# Side-chain replacements at a nanobody interface with a bacterial nucleotidyl transferase domain

The surface covered by the binder combined a hydrophobic strand, nonpolar side chains on nearby helices, and a more polar patch bearing a histidine and a glutamate. It belonged to a bacterial polymerase nucleotidyl transferase domain-containing protein, and the binder was a 112-residue nanobody (VHH).

Target sequence: MVEGVLTMQEKELKIIERFKNLVSQKVKIYELRIFGSRVRGNATEESDLDVFLVVYRLDHSTEKYISDCAWEAGFPEDIIIIPVTISLDTLRNSPIRESVFIKNVYREGIAV

Starting nanobody: EVQLVESGGGLVQAGGSLRLSCVASGIDIDGADLAWYRQPPGNERDWVATILAYIAEYADSVKGRFTVSRDNAKNTLYLQMNSLEPEDTATYYCWDENSKIWGQGTLVTVSS

Backbone model:
């Protein structure tokens, strides 16, 4: 447990689990992490819920489905879930894997 | 079918600026995982920048000088290139991570 920066409310966890469950109905998830202001402890009530999502296969139709799931899970709670989605192939084989963003998500992000 | 068409290349003096465009068809670029690569004459293709949702990441050699962005209304990805150097001379390609489609490329020549 990373103390001092791992402060996610049970409400947010429930919303993320709902999102994860919706996505899983049609898309096989490799990994999901929360990142951004809610992880760093500088979020407000109105802050977006930033989610890094790695899926086994990603095409434009499944990207649309994931976006719809984010809206569905967040809307009833007045929370905007913003997914940043990549395929496992991209995570393993694209130069982006060495970027500051990817490194920070894995260093600071919270696995769900 | 996904198609990517680059434009905006040309001859520019060192220190100058160019904006490259990549017009997409067959996909909605809103939220798409897109990248710019470049191939200098006689060399291998090098990664330049990637945009994932709202996250942009850059190769070290272009960081601070190049900016990637998208215009969802025009279904267009841009690469703004400032402070150009002769080493930036290359054919620039747009790449869609999910469909694995390349554009045809646009040539940028930076003279000293």
């Amino acid at each position: 447990m990373v103390e001092g920066v791992l402060t996610m409310q049970e409400k947010e966890l429930k919303i993320i689990e709902r999102f994860k469950n919706l996505v899983s109905q049609k898309v096989k998830i490799y990994e999901l992490r929360i990142f951004g202001s809610r992880v760093r402890g500088n979020a407000t009530e109105e802050s977006d819920l930033d989610v890094f999502l790695v899926v086994y296969r990603l095409d434009h139709s499944t990207e649309k489905y994931i976006s719809d799931c984010a809206w569905e899970a967040g809307f009833p709670e007045d929370i905007i879930i913003i997914p940043v989605t990549i395929s496992l192939d991209t995570l393993r084989n694209s130069p982006i894997r060495e970027s500051v963003f990817i490194k920070n998500v894995y260093r600071e992000g919270i696995a769900v | 079918e996904v198609q990517l068409v680059e434009s905006g290349g040309g001859l520019v003096q060192a220190g100058g600026s160019l904006r490259l465009s990549c017009v997409a068809s067959g996909i909605d670029i809103d939220g798409a995982d897109l990248a710019w690569y470049r191939q200098p004459p006689g060399n291998e293709r090098d990664w330049v920048a990637t945009i994932l949702a709202y996250i942009a990441e850059y190769a070290d050699s272009v960081k601070g000088r190049f900016t990637v962005s998208r215009d969802n209304a025009k279904n267009t990805l841009y690469l703004q290139m400032n402070s150009l150097e002769p080493e930036d001379t290359a054919t620039y390609y747009c790449w869609d991570e999910n469909s694995k489609i390349w554009g045809q490329g646009t040539l940028v020549t930076v003279s000293s």

All structures and binding outcomes were computational estimates, and none was measured. Residues were numbered sequentially along each chain, not by an antibody scheme. At each step, a script made one replacement in the working design, the best nanobody so far.

## CDR1 and CDR3 at the polar patch

In step 1, the A32G variant was predicted to bind worse than the starting design. Binder A32 had grazed target H60 and E63, and glycine grazed only E63. Binder I55 lost its packing on target V84, while binder E97 switched its hydrogen bond from target S94 to T90 and approached the like-charged target D89. Glycine may have loosened the loop, and alanine was kept.

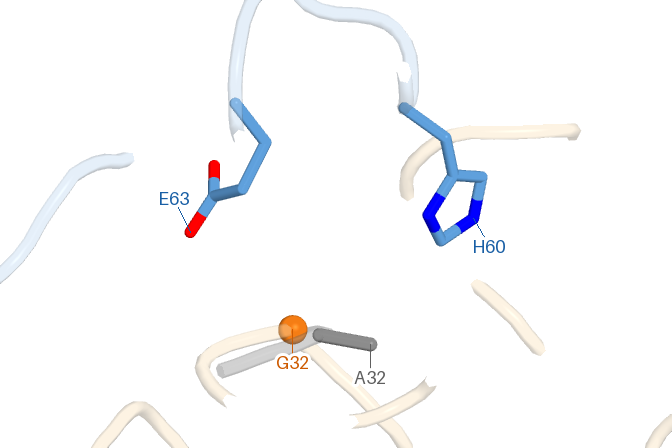
A32G beside target H60 and E63, with the old side chain in gray, the new in orange and target residues in blue. Only one of the repeated predictions is pictured each time, with dashes for its possible hydrogen bonds; some don't hold up in repeat predictions, and the text doesn't count them.

Step 2, I27S, was computed to be roughly affinity-neutral. Serine lay against target H60, as isoleucine had, and added a hydrogen bond to it, as did the backbone of binder D28. The new polar contacts may only have offset the lost hydrophobic surface. The working design was unchanged.

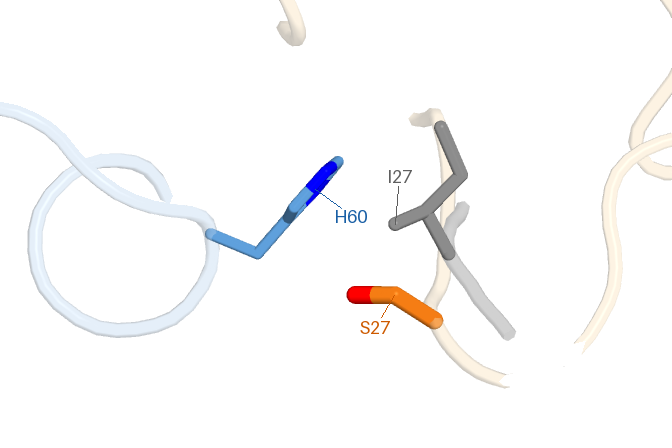
I27S beside target H60.

In step 3, D96I was predicted to be strongly unfavorable for binding. Binder D96 had hydrogen-bonded to target H60, which an isoleucine side chain cannot do. The variant could not be placed reliably on the target, so its contacts were unknown. It was dropped.

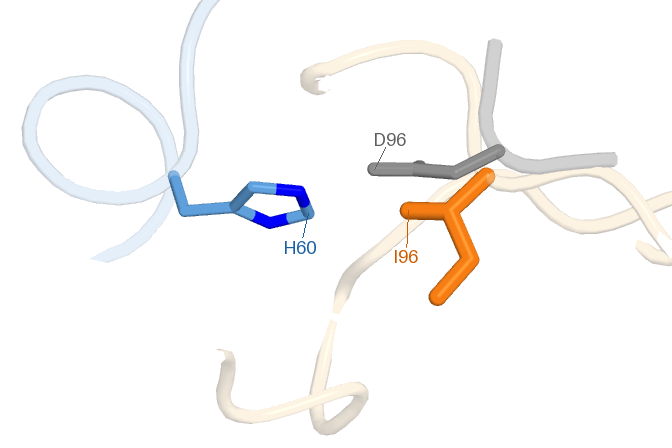
D96I near target H60, with the variant laid onto the earlier design's pose.

## CDR2 at the helical hydrophobic patch

Step 4 compared E57L with the working design, and the variant was modelled as binding tighter. Glutamate had rested on target I96, S99 and F101 and hydrogen-bonded to the F101 backbone. Leucine lost that bond but kept all three neighbours, probably suiting this largely nonpolar patch because it avoided the cost of stripping water from a charge. E57L was carried forward.

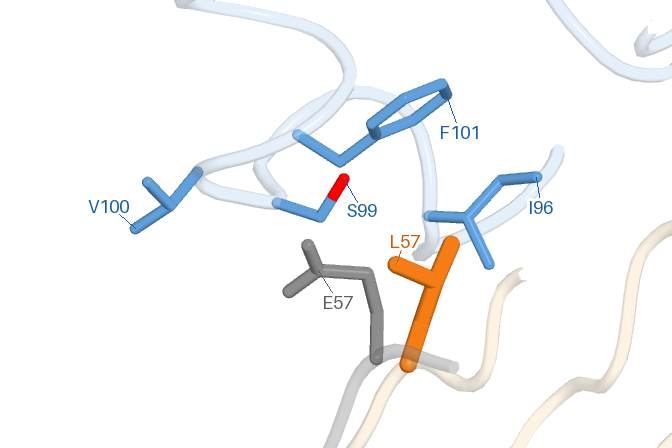
E57L with target I96, S99, V100 and F101.

## The three loops across both patches

The D96N variant of step 5 was expected to bind far less avidly than the working design. Neither aspartate nor asparagine held a stable target contact in this background, so direct contacts did not explain the result. Elsewhere, binder Y54 gained packing on target P83 but lost its hydrogen bond to target D50, and binder L52 left target V84 and I96. With step 3, this suggested that the carboxylate helped organize the binding loops. Aspartate was retained.

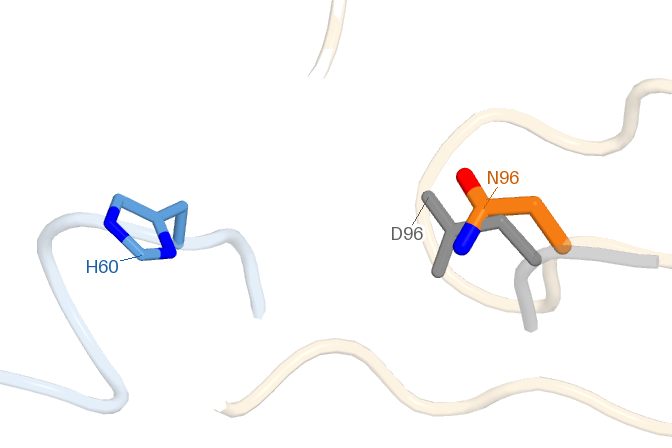
D96N near target H60.

In step 6, the affinity of D28K was estimated to be lower than that of the working design. Both side chains only brushed target H60. Binder L52 and Y54 lost the same contacts as in step 5, and new Y54 contacts with target S67 and P83 apparently did not compensate. Lysine was not adopted.

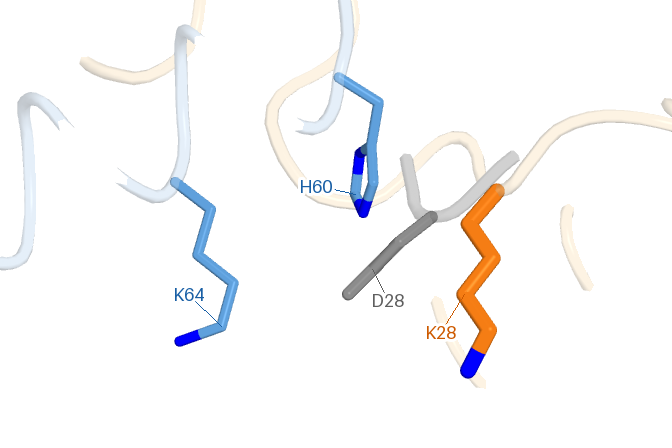
D28K with target H60 and K64.

For T50I, in step 7, the predicted interface was far worse. Binder T50 had sat against target I96, and the variant yielded no dependable bound arrangement. The larger isoleucine may have crowded the site despite its hydrophobic neighbour, though no contacts were available to confirm this. Threonine stayed.

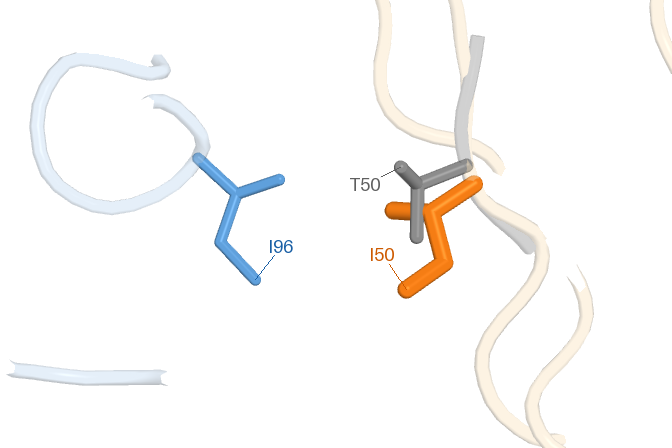
T50I beside target I96.

Step 8, I27T, was computed to be affinity-reducing. Binder I27 had no persistent contact in the current working design, whereas threonine hydrogen-bonded to target H60. However, binder L52 and Y54 rearranged as in step 6, which plausibly outweighed the new bond. The replacement was discarded.

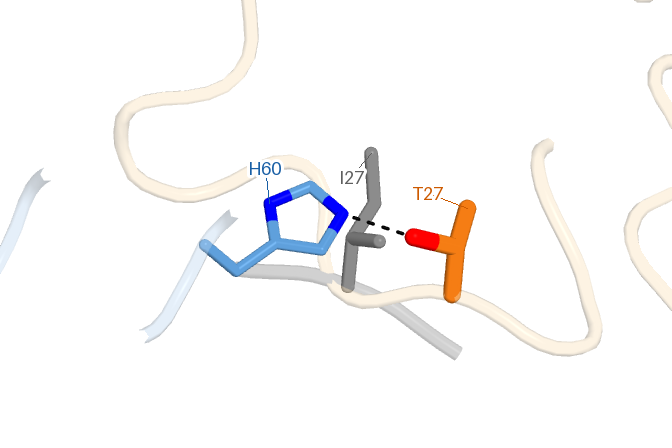
I27T beside target H60.

In step 9, T50G was predicted to be unfavorable for binding. Removing the side chain removed its packing against target I96, with nothing gained elsewhere. Together with step 7, this suggested a space that needed filling but had little room to spare. Threonine was again kept.

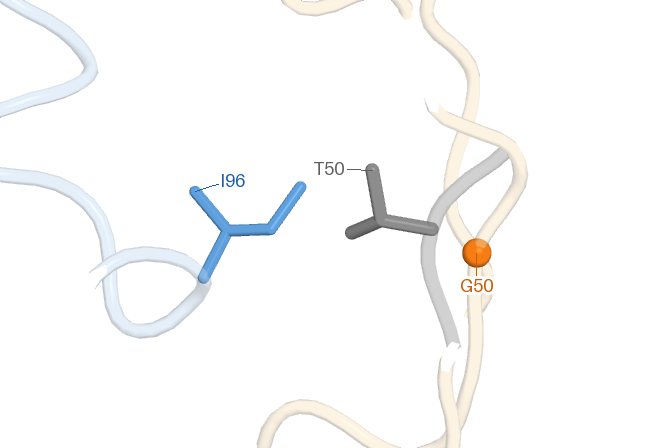
T50G beside target I96.

Step 10 compared D28Q with the working design, and the variant was modelled as binding more weakly. Glutamine, like aspartate, scarcely reached target H60. Binder L52 again left target V84 and I96, and binder Y54 lost its bond to target D50, so the effect seemed indirect. The variant was set aside.

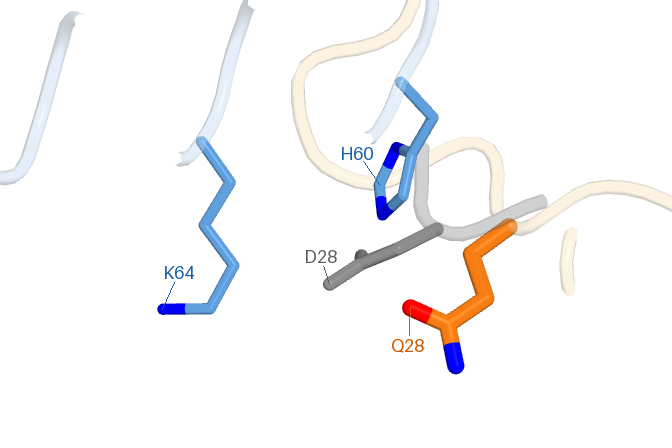
D28Q with target H60 and K64.

The D28S variant of step 11 was expected to bind about as well as the working design. Serine gave up the marginal contact with target H60 and left the CDR2 contacts intact. The negative charge thus seemed dispensable, and the length of lysine and glutamine was the likelier problem. The working design kept aspartate.

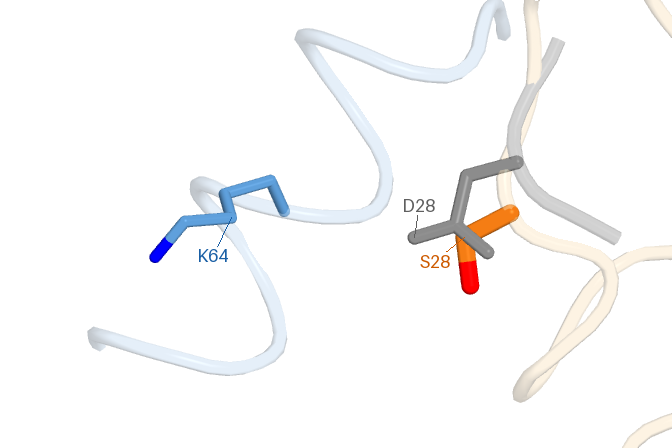
D28S near target K64.

## CDR3 and CDR1 between the polar patch and the strand

In step 12, the affinity of N98Y was estimated to be higher than that of the working design. Asparagine had contacted only target L58, whereas tyrosine spread across target L58, D59, H60 and E63 and hydrogen-bonded to E63. Binder D33 also no longer lay near the like charge of target E63. A broad ring with a polar tip probably suited this mixed surface, and N98Y joined E57L in the working design.

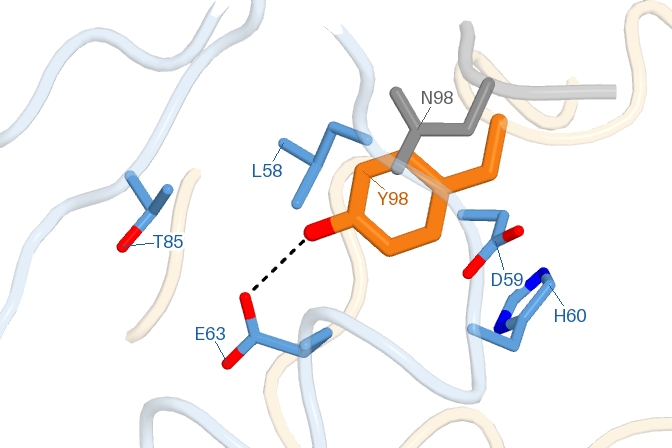
N98Y with target L58, D59, H60, E63 and T85.

For G31L, in step 13, the predicted interface was worse. Glycine had only skimmed target E63, while leucine lay against target E63 and K64 and made a backbone hydrogen bond to target H60. Binder I55 gained packing on target V84, but binder Y98 lost its packing on target E63. Leucine may have competed with the tyrosine or strained a loop suited to glycine, and it was not retained.

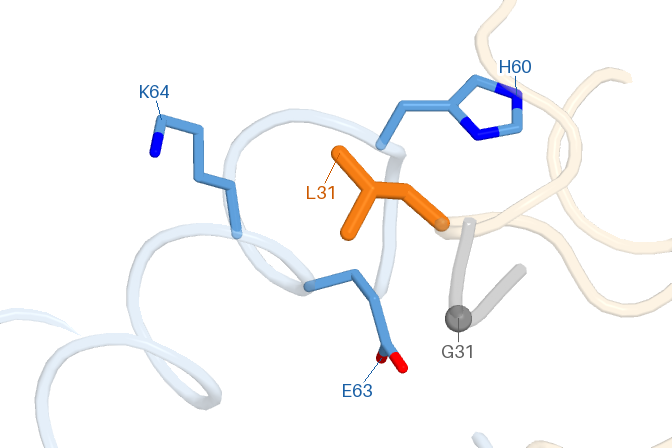
G31L with target H60, E63 and K64.

Step 14, D33N, was computed to be affinity-enhancing. Aspartate had made only glancing contact with target L58, T85 and I86. Asparagine hydrogen-bonded to the backbone of target T85, and binder E97 gained packing on target T90. A neutral amide, able to donate as well as accept hydrogen bonds, probably matched the strand better than a carboxylate. D33N was carried forward.

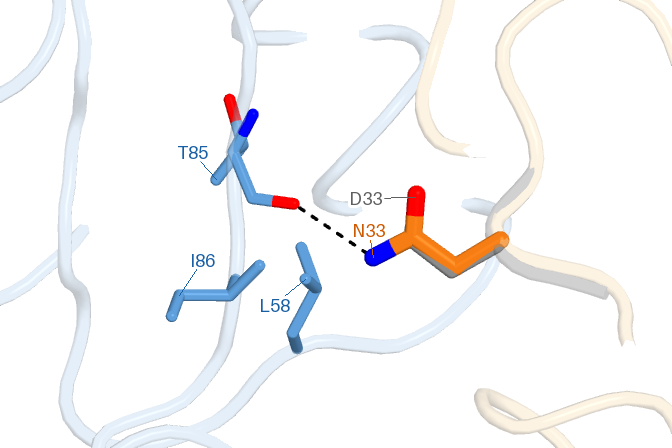
D33N with target L58, T85 and I86.

In step 15, E97D was predicted to be about neutral for binding. The shorter acid preserved the hydrogen bond to target T90 but no longer packed against it, suggesting that this packing contributed little. Glutamate remained.

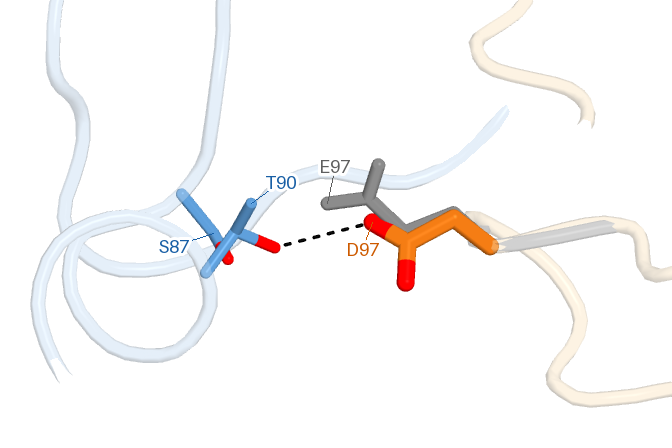
E97D with target S87 and T90.

Step 16 compared S99I with the working design, and the two were modelled as binding about equally. Both side chains made only faint contact with target H60, so the added hydrophobic bulk apparently found little to cover. Binder E97 lost its packing on target T90, again without evident cost. Serine was kept.

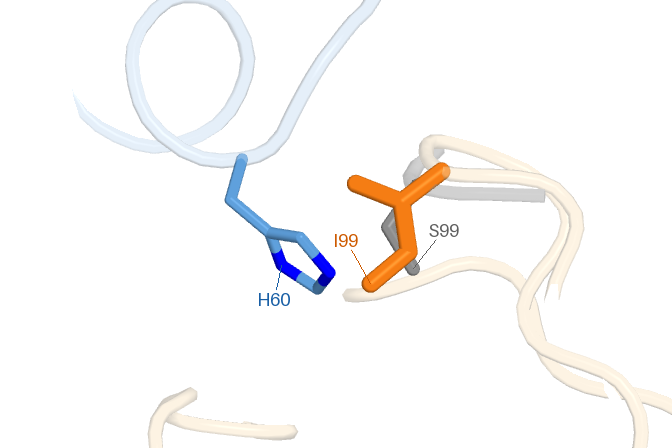
Binder replacement S99I near target H60.

## The whole interface

The best design overall was D33N+E57L+N98Y, which was predicted to bind far better than the starting nanobody and had a confidently modelled interface.

Final nanobody: EVQLVESGGGLVQAGGSLRLSCVASGIDIDGANLAWYRQPPGNERDWVATILAYIALYADSVKGRFTVSRDNAKNTLYLQMNSLEPEDTATYYCWDEYSKIWGQGTLVTVSS

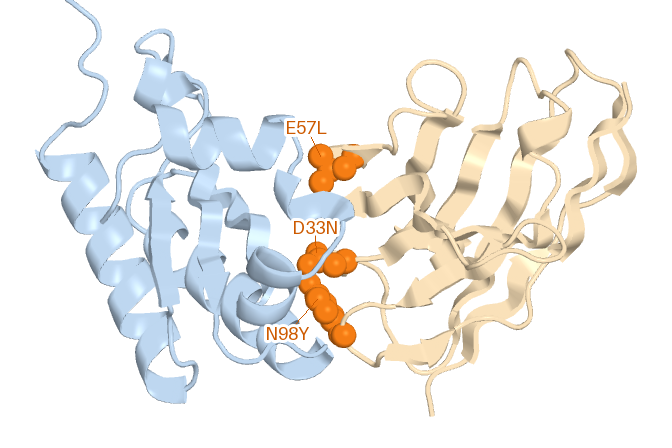
The final complex, with the target in pale blue, the binder in pale orange and side chains that differ from the start as orange spheres.

On the nonpolar side of the site, the predictions favored hydrophobic coverage. Binder L52, Y54 and I55 together covered target I82, V84 and I86 along the strand, with Y54 also hydrogen-bonded to target D50. Binder W47, T50 and L57 surrounded target I96. Leucine was preferred to glutamate at binder position 57, even at the cost of a hydrogen bond, and threonine to both glycine and isoleucine at position 50.

On the polar side, the predictions favored tyrosine at binder position 98, spanning target L58, D59, H60 and E63, and a neutral amide at position 33, facing the target T85 backbone. They strongly favored keeping binder D96, which hydrogen-bonded to target H60 in the final model. Either acid served at binder position 97, opposite target T90.

The predictions disfavored long side chains at binder position 28, threonine at 27, leucine at 31 and glycine at 32. Extra hydrogen bonds from CDR1 to target H60 brought no predicted gain, and every variant seen to lose the L52 packing and Y54 hydrogen bond in the binder's CDR2 was expected to bind more weakly.